Client: The site on this Fic family protein is a helical surface where oily side chains lie among charged and polar ones. How can a binder cover the oily parts while accommodating their water-loving neighbours?

The target sequence is: MDITDWLEWFLKTLLRSVQQAMARIDRVLEKSRFWQQHRDLPLSAEQIKVLNRLLDGGEKGFEHGISAAQYQSVAKVSKATATRHLADLLEKNCLVRLPGGGRSTRYRVNTAGK

The starting minibinder, 71 residues long, is: QKHLLVIEELMRIFEKLKDEFEDKYDEVVEDIEENEDYNEDILEEFEATAVYFKKAQKAYDIAVELLKIYQ

Backbone model:
């Protein structure tokens, strides 16, 4: 309507874009710190693929963690393999279990310990 | 009147984000100077974001000046 309404809308939109840019920076830093901390672990290509998918976040960043079924789908492995990979990642402190009983256990990337 | 208050709040939030970004950027630059293993892709992302913050700052500065003129 008037120029001050347009300016307010423009600045709100710009701030939202800046906030999104900061979120990307935070994800890039988190990913870098994760791999620096776990650089020497023997991990399979499938395990690395899933970890990078979780660390990249974004639109399908698995807000509530990842389940074994989701691991299976992302890594394109059998259920037995997914179970072994998740157990290995837990033992190596790459993942932590999320609280909750529900139908399936969910896991997130372990960003603690920096 | 009311618009000015909203814009001042937006500026405060922007300045907080800019300060946070600058702190993170300084840490990355220091790490690069001390550690040759640092990922060059990280620095590239920070530099692109710095350009974006600079352009956004100019837009906010212009908006404040326009509001002072129109009151």
């Amino acid at each position: 309507m008037d120029i001050t309404d347009w300016l307010e809308w423009f600045l709100k939109t710009l701030l939202r874009s800046v906030q999104q840019a900061m979120a990307r920076i935070d994800r890039v830093l988190e990913k870098s710190r994760f791999w620096q901390q776990h650089r020497d672990l023997p991990l399979s290509a499938e395990q690395i693929k899933v970890l990078n998918r979780l660390l990249d976040g974004g639109e399908k960043g698995f807000e509530h963690g990842i389940s074994a079924a989701q691991y299976q789908s992302v890594a394109k492995v059998s259920k037995a393999t997914a179970t072994r990979h998740l157990a290995d990642l837990l033992e190596k402190n790459c993942l932590v279990r999320l609280p909750g009983g529900g139908r399936s256990t969910r896991y997130r990337v372990n960003t603690a310990g920096k | 009147q009311k618009h000015l208050l909203v814009i001042e709040e937006l500026m405060r939030i922007f300045e907080k984000l800019k300060d946070e970004f600058e702190d993170k950027y300084d840490e990355v630059v220091e790490d690069i100077e001390e550690n040759e293993d640092y990922n060059e892709d990280i620095l590239e992302e920070f530099e692109a974001t710095a350009v974006y913050f600079k352009k956004a700052q100019k837009a906010y500065d212009i908006a404040v000046e326009l509001l002072k003129i129109y009151q």

Consultant: It lays two helices along that surface, and we can judge each change against the best design so far. All structures and binding effects here are computed estimates that still need experimental confirmation.

Client: How does the Phe21Glu variant bind compared with the start?

Consultant: Far more weakly, the prediction says. Phe21, in the binder's first helix, rests against target Met22 and Ile25, while glutamate reaches only Met22. Replacing a ring with a charge on this oily patch is probably costly, so phenylalanine stays.

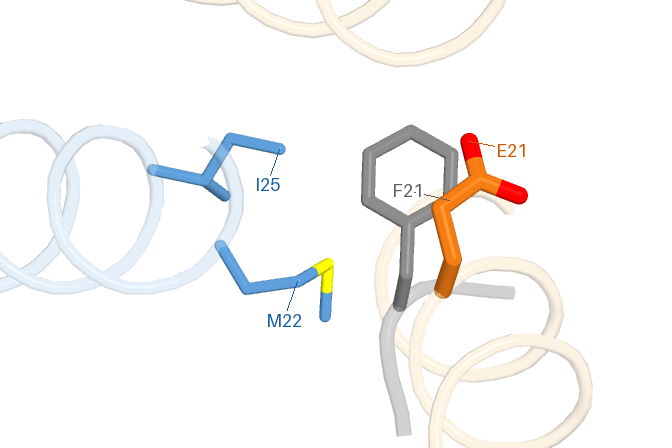
Phe21Glu, with the old side chain gray, the new one orange, and target Met22 and Ile25 blue. Each close-up shows one of several predicted models, with close polar atoms joined by dashes; the text goes by what most predictions agree on, which may be fewer bonds.

Client: Is Ile42Tyr enhancing, neutral or detrimental for affinity?

Consultant: Detrimental, as modelled. Ile42, in the binder's second helix, touches target Val28. Tyrosine keeps that and adds target Lys31, but binder Phe14 loses target Val18. The bulky ring may shift the fit, and isoleucine remains.

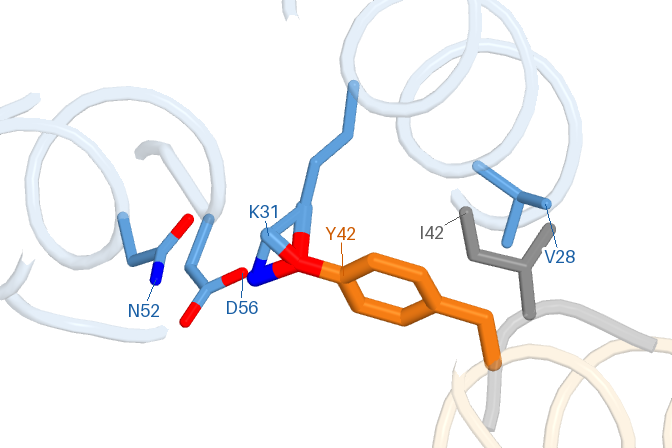
Ile42Tyr beside target Val28, Lys31, Asn52 and Asp56.

Client: Does the Glu45Leu variant bind more tightly or more loosely?

Consultant: Neither; it is expected to bind about as well. This second-helix position trades a salt bridge with target Arg24 for packing against it, and still touches target Ile25. The exchange seems even, and glutamate stays.

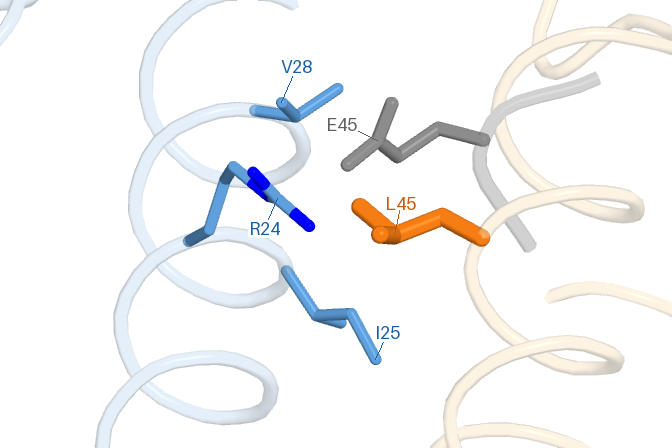
Glu45Leu with target Arg24, Ile25 and Val28.

Client: True or false: Leu10Arg would outperform the best design so far.

Consultant: False, the two are predicted to roughly tie. In the first helix, arginine preserves leucine's contacts with target Leu11, Lys12 and Leu15, presumably through its hydrocarbon stem. An added hydrogen bond to the backbone of target Glu8 brings no clear gain, so leucine is kept.

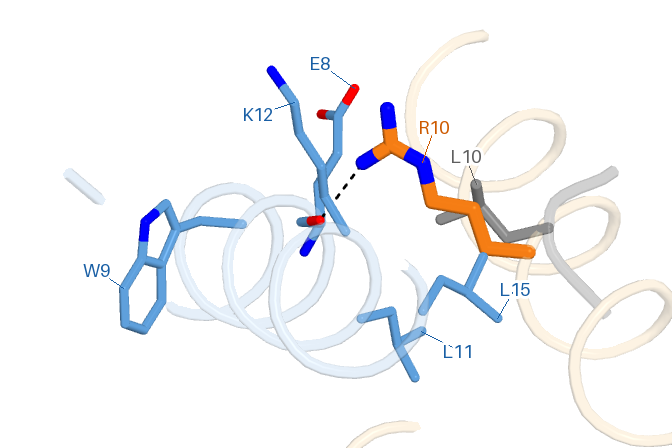
Leu10Arg among target Glu8, Leu11, Lys12 and Leu15.

Client: What consequence does Thr49Leu have?

Consultant: Computed binding becomes weaker. Binder Thr49, in the second helix, meets target Ile25. Leucine adds target Arg24, but binder Ile42 and Phe46 lose target Val28 and Ile25, respectively. Extra bulk may displace these neighbours, and threonine stays.

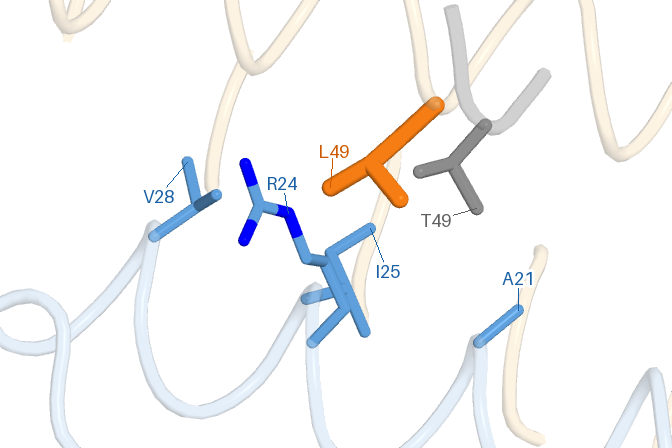
Thr49Leu near target Ala21, Arg24, Ile25 and Val28.

Client: What happens to binding with Phe21Asp?

Consultant: It is predicted to fall sharply. The variant cannot be placed reliably, so its contacts are unknown. Like glutamate, aspartate probably makes a poor substitute for the ring covering target Met22 and Ile25. The change is dropped.

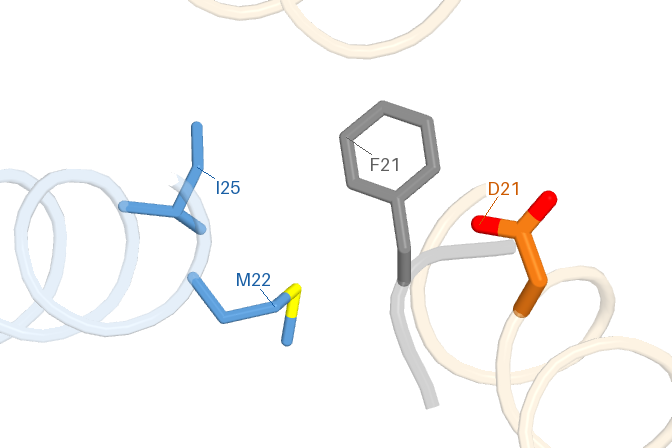
Phe21Asp laid onto the earlier design's pose, with target Met22 and Ile25.

Client: How does the Tyr52Arg variant compare?

Consultant: It binds more weakly in the model. Binder Tyr52, in the second helix, hydrogen-bonds to target Ser17 and lies against Ser17 and Val18. Arginine gives these up and brings positive charge near target Arg24, which probably repels it. Tyrosine remains.

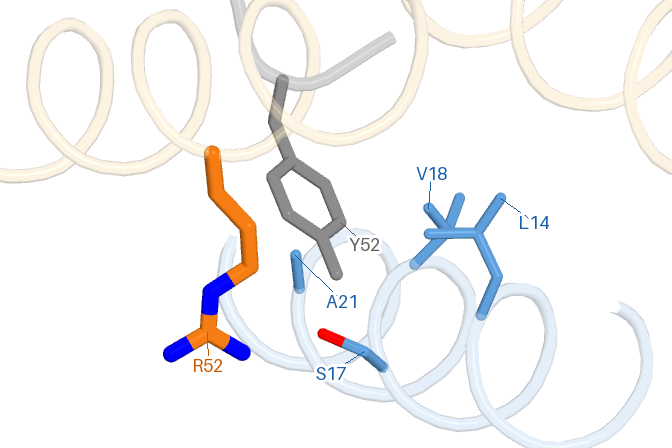
Tyr52Arg with target Leu14, Ser17, Val18 and Ala21.

Client: How would you classify the effect of Asp31Asn?

Consultant: Enhancing, by prediction, and this variant becomes the best design so far. Asp31, in the binder's first helix, has no steady partner. Asparagine hydrogen-bonds to target Ser32 and nestles against Ser32 and Gln36, suggesting that a neutral amide suits this polar patch. Farther away, binder Ile7 gains target Thr4, Leu7 and Glu8.

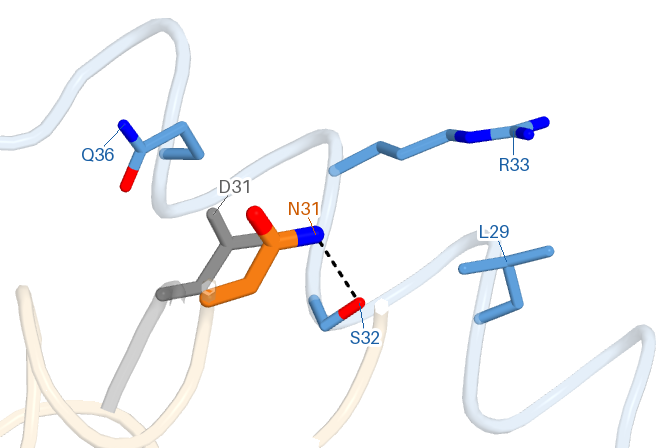
Asp31Asn beside target Leu29, Ser32, Arg33 and Gln36.

Client: On that background, does His3Lys make binding tighter or looser?

Consultant: Looser, as computed. His3, early in the binder's first helix, hydrogen-bonds to target Asp5 and Glu8. Lysine forms salt bridges with them, yet distant contacts fade, including binder Asn31's packing against target Ser32. Complementary charge evidently guarantees no gain, and histidine stays.

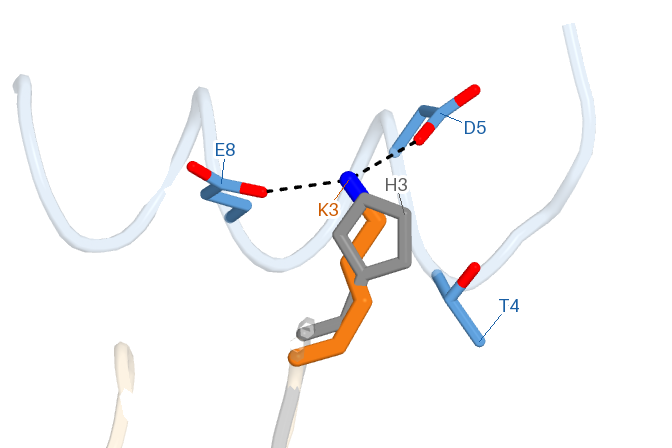
His3Lys with target Thr4, Asp5 and Glu8.

Client: True or false: Tyr52Leu would beat the best design so far.

Consultant: False, a near tie is predicted. Tyrosine now touches target Ser17 and Ala21, whereas leucine leans on target Val18 and forfeits the Ser17 hydrogen bond. Nonpolar packing may compensate, but the change is not carried forward.

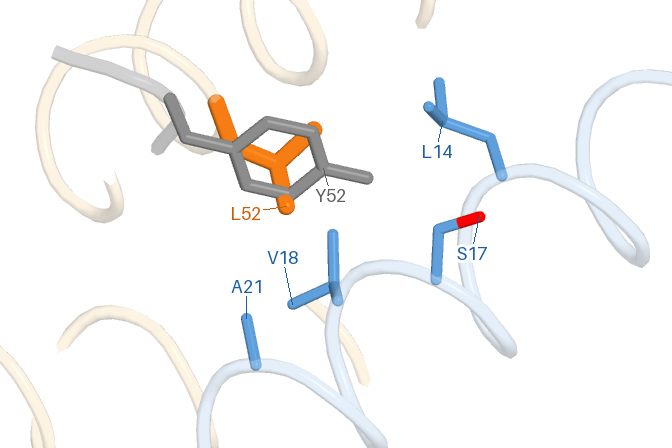
Tyr52Leu near target Leu14, Ser17, Val18 and Ala21.

Client: What does Thr49Met do to binding?

Consultant: Modelled binding weakens. Methionine keeps threonine's current contacts with target Ala21 and Ile25 and adds Met22, while binder Ile7 and Phe14 lose some packing. As with leucine, a larger side chain here may disturb the fit elsewhere. Threonine is retained.

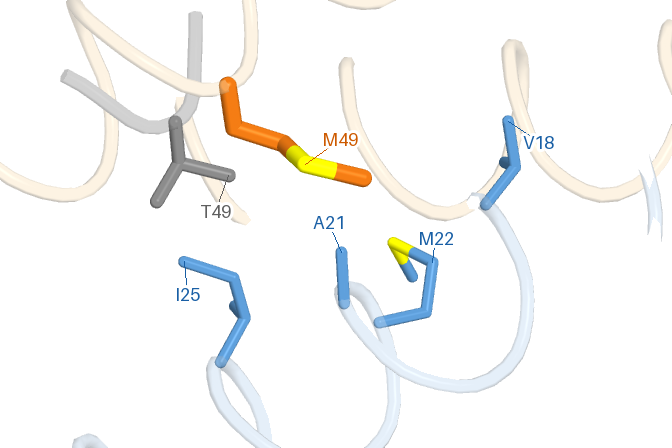
Thr49Met among target Val18, Ala21, Met22 and Ile25.

Client: What happens in the Leu66Glu trial?

Consultant: Binding is expected to go down. Leu66, late in the binder's second helix, sits against target Trp6, while glutamate only grazes target Leu7. A carboxylate probably suits these hydrophobic neighbours poorly, so leucine stays.

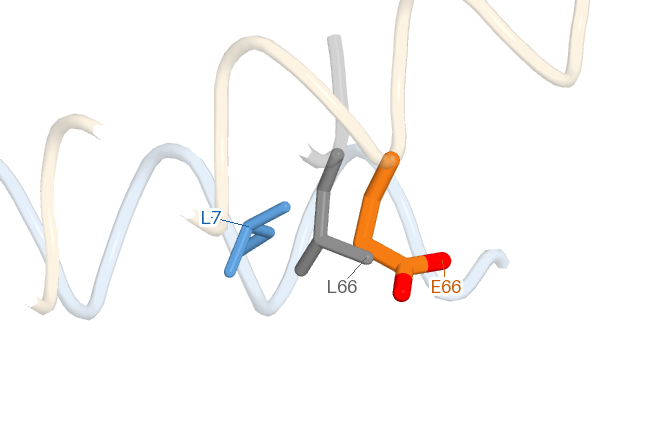
Leu66Glu beside target Leu7.

Client: Describe how the Tyr70Ser variant binds.

Consultant: More weakly, according to the prediction. Tyr70, near the binder's end, covers target Ile3 and Thr4, but serine hardly reaches Thr4. It seems too short to replace the ring, which is kept.

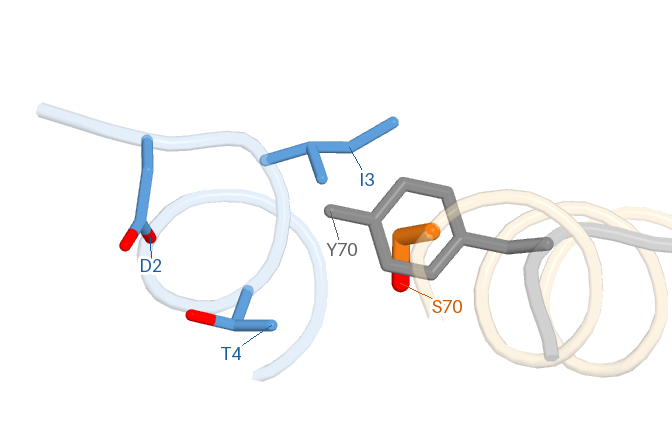
Tyr70Ser with target Asp2, Ile3 and Thr4.

Client: Is Val28Leu enhancing, neutral or detrimental?

Consultant: Detrimental to computed affinity. This first-helix valine fits against the target's own Val28 and Leu29. Leucine merely brushes Leu29, and binder Asn31 and Glu34 lose contacts with target Gln36. The compact valine apparently fits better, and it stays.

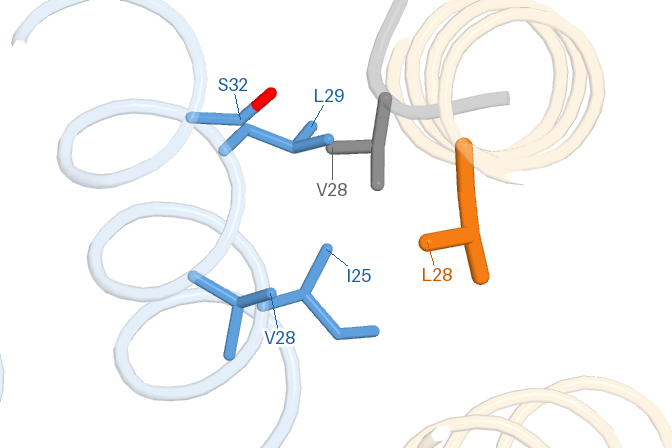
Val28Leu near target Ile25, Val28, Leu29 and Ser32.

Client: Does Asn35Leu tighten or loosen binding?

Consultant: Neither; predicted binding is about the same. This binder loop position moves from target Arg39 to Ser32 and Trp35. Binder Asn31 gains a hydrogen bond to target Gln36 as binder Glu34 loses its own. The shifts may cancel, and asparagine remains.

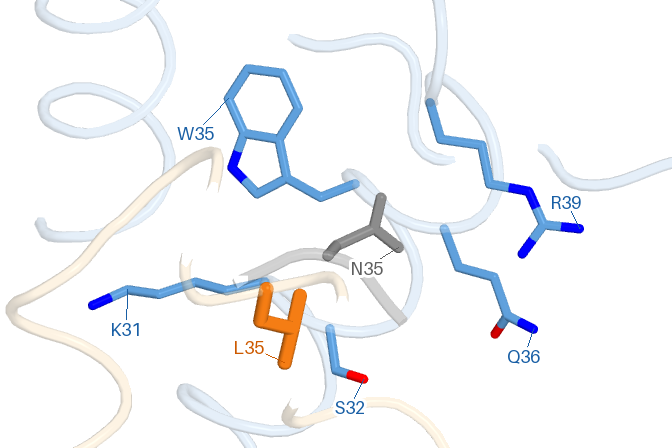
Asn35Leu with target Ser32, Trp35, Gln36 and Arg39.

Client: True or false: Tyr38Val would outperform the best design so far.

Consultant: False, they come out about level in the model. Tyr38, in the binder's loop, touches target Trp35, Arg39 and Ile48, while valine finds no lasting partner. The contacts don't explain why that loss is tolerated. Tyrosine stays.

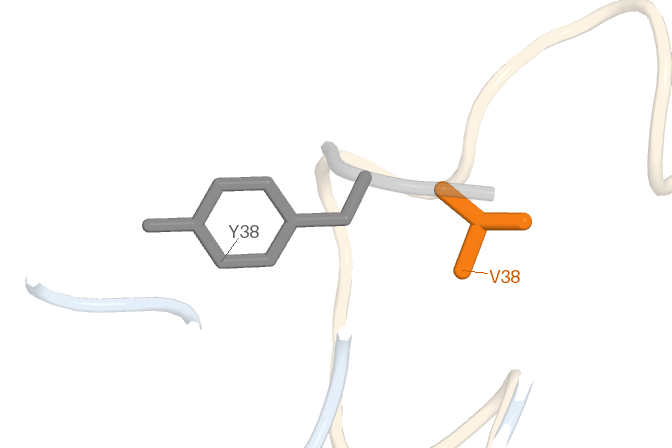
Tyr38Val, with no target residue close enough to be drawn.

Client: What consequence does Phe46Ala have?

Consultant: Predicted binding becomes stronger, so it joins Asp31Asn in the best design so far. The second-helix ring presses on target Ile25 and Val28, which alanine only skims, and binder Ile42 gains target Ser32. Removing bulk may let the helix settle, though the contacts alone don't establish that.

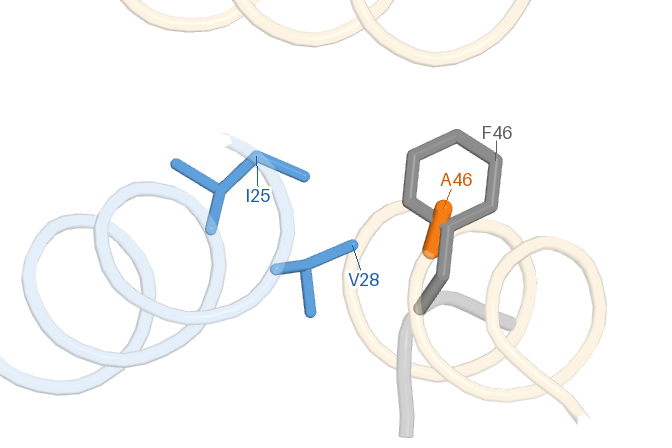
Phe46Ala beside target Ile25 and Val28.

Client: What happens to binding with Phe21Tyr?

Consultant: It likely goes down, by the computed estimate. Tyrosine still meets target Met22 and Ile25, but binder Leu10, Met11 and Thr49 lose some packing. Together with the acidic replacements, this suggests that added polarity is unwelcome here. Phenylalanine is kept.

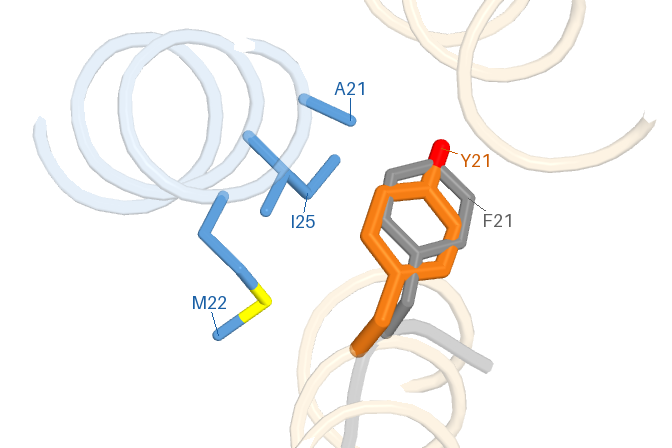
Phe21Tyr with target Ala21, Met22 and Ile25.

Client: Which design is best overall?

Consultant: Asp31Asn+Phe46Ala, which is predicted to bind far better than the start and has a confidently modelled interface.

Its sequence is: QKHLLVIEELMRIFEKLKDEFEDKYDEVVENIEENEDYNEDILEEAEATAVYFKKAQKAYDIAVELLKIYQ

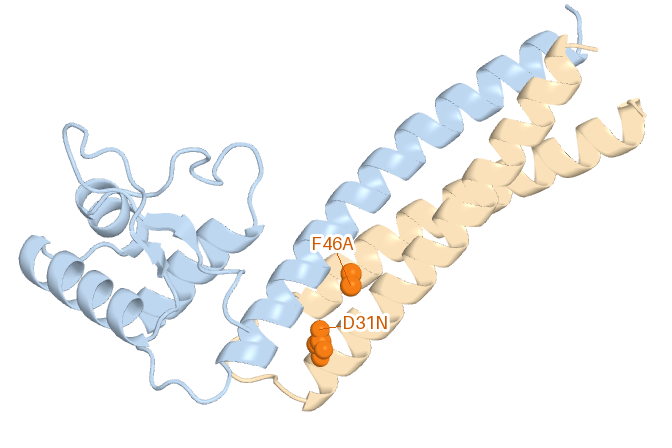
The whole final complex, with the target pale blue, the binder pale orange and the Asp31Asn+Phe46Ala side chains as orange spheres.

Client: What does this target want from a binder?

Consultant: The predictions favor hydrophobic cover along the target's helical face: binder Phe21 on target Met22 and Ile25, a compact Val28 on target Val28 and Leu29, Leu66 on target Trp6 and Leu7, and Tyr70 on target Ile3 and Thr4. Binder Ile7, Phe14 and Tyr60 also line the interface, though no trial tests them. At the polar patches, the predictions favor binder Asn31 beside target Ser32 and Gln36, and binder His3 beside target Asp5 and Glu8.

They also favor modest size in the middle of the binder's second helix, with alanine at 46 and threonine at 49. Binder positions 10, 35, 38 and 45 tolerate the replacements tried, and 52 accepts tyrosine or leucine. They disfavor acid or added polarity at 21, glutamate at 66, lysine at 3, arginine at 52, serine at 70, and extra bulk at 28, 42 or 49, where a larger side chain can cost contacts elsewhere.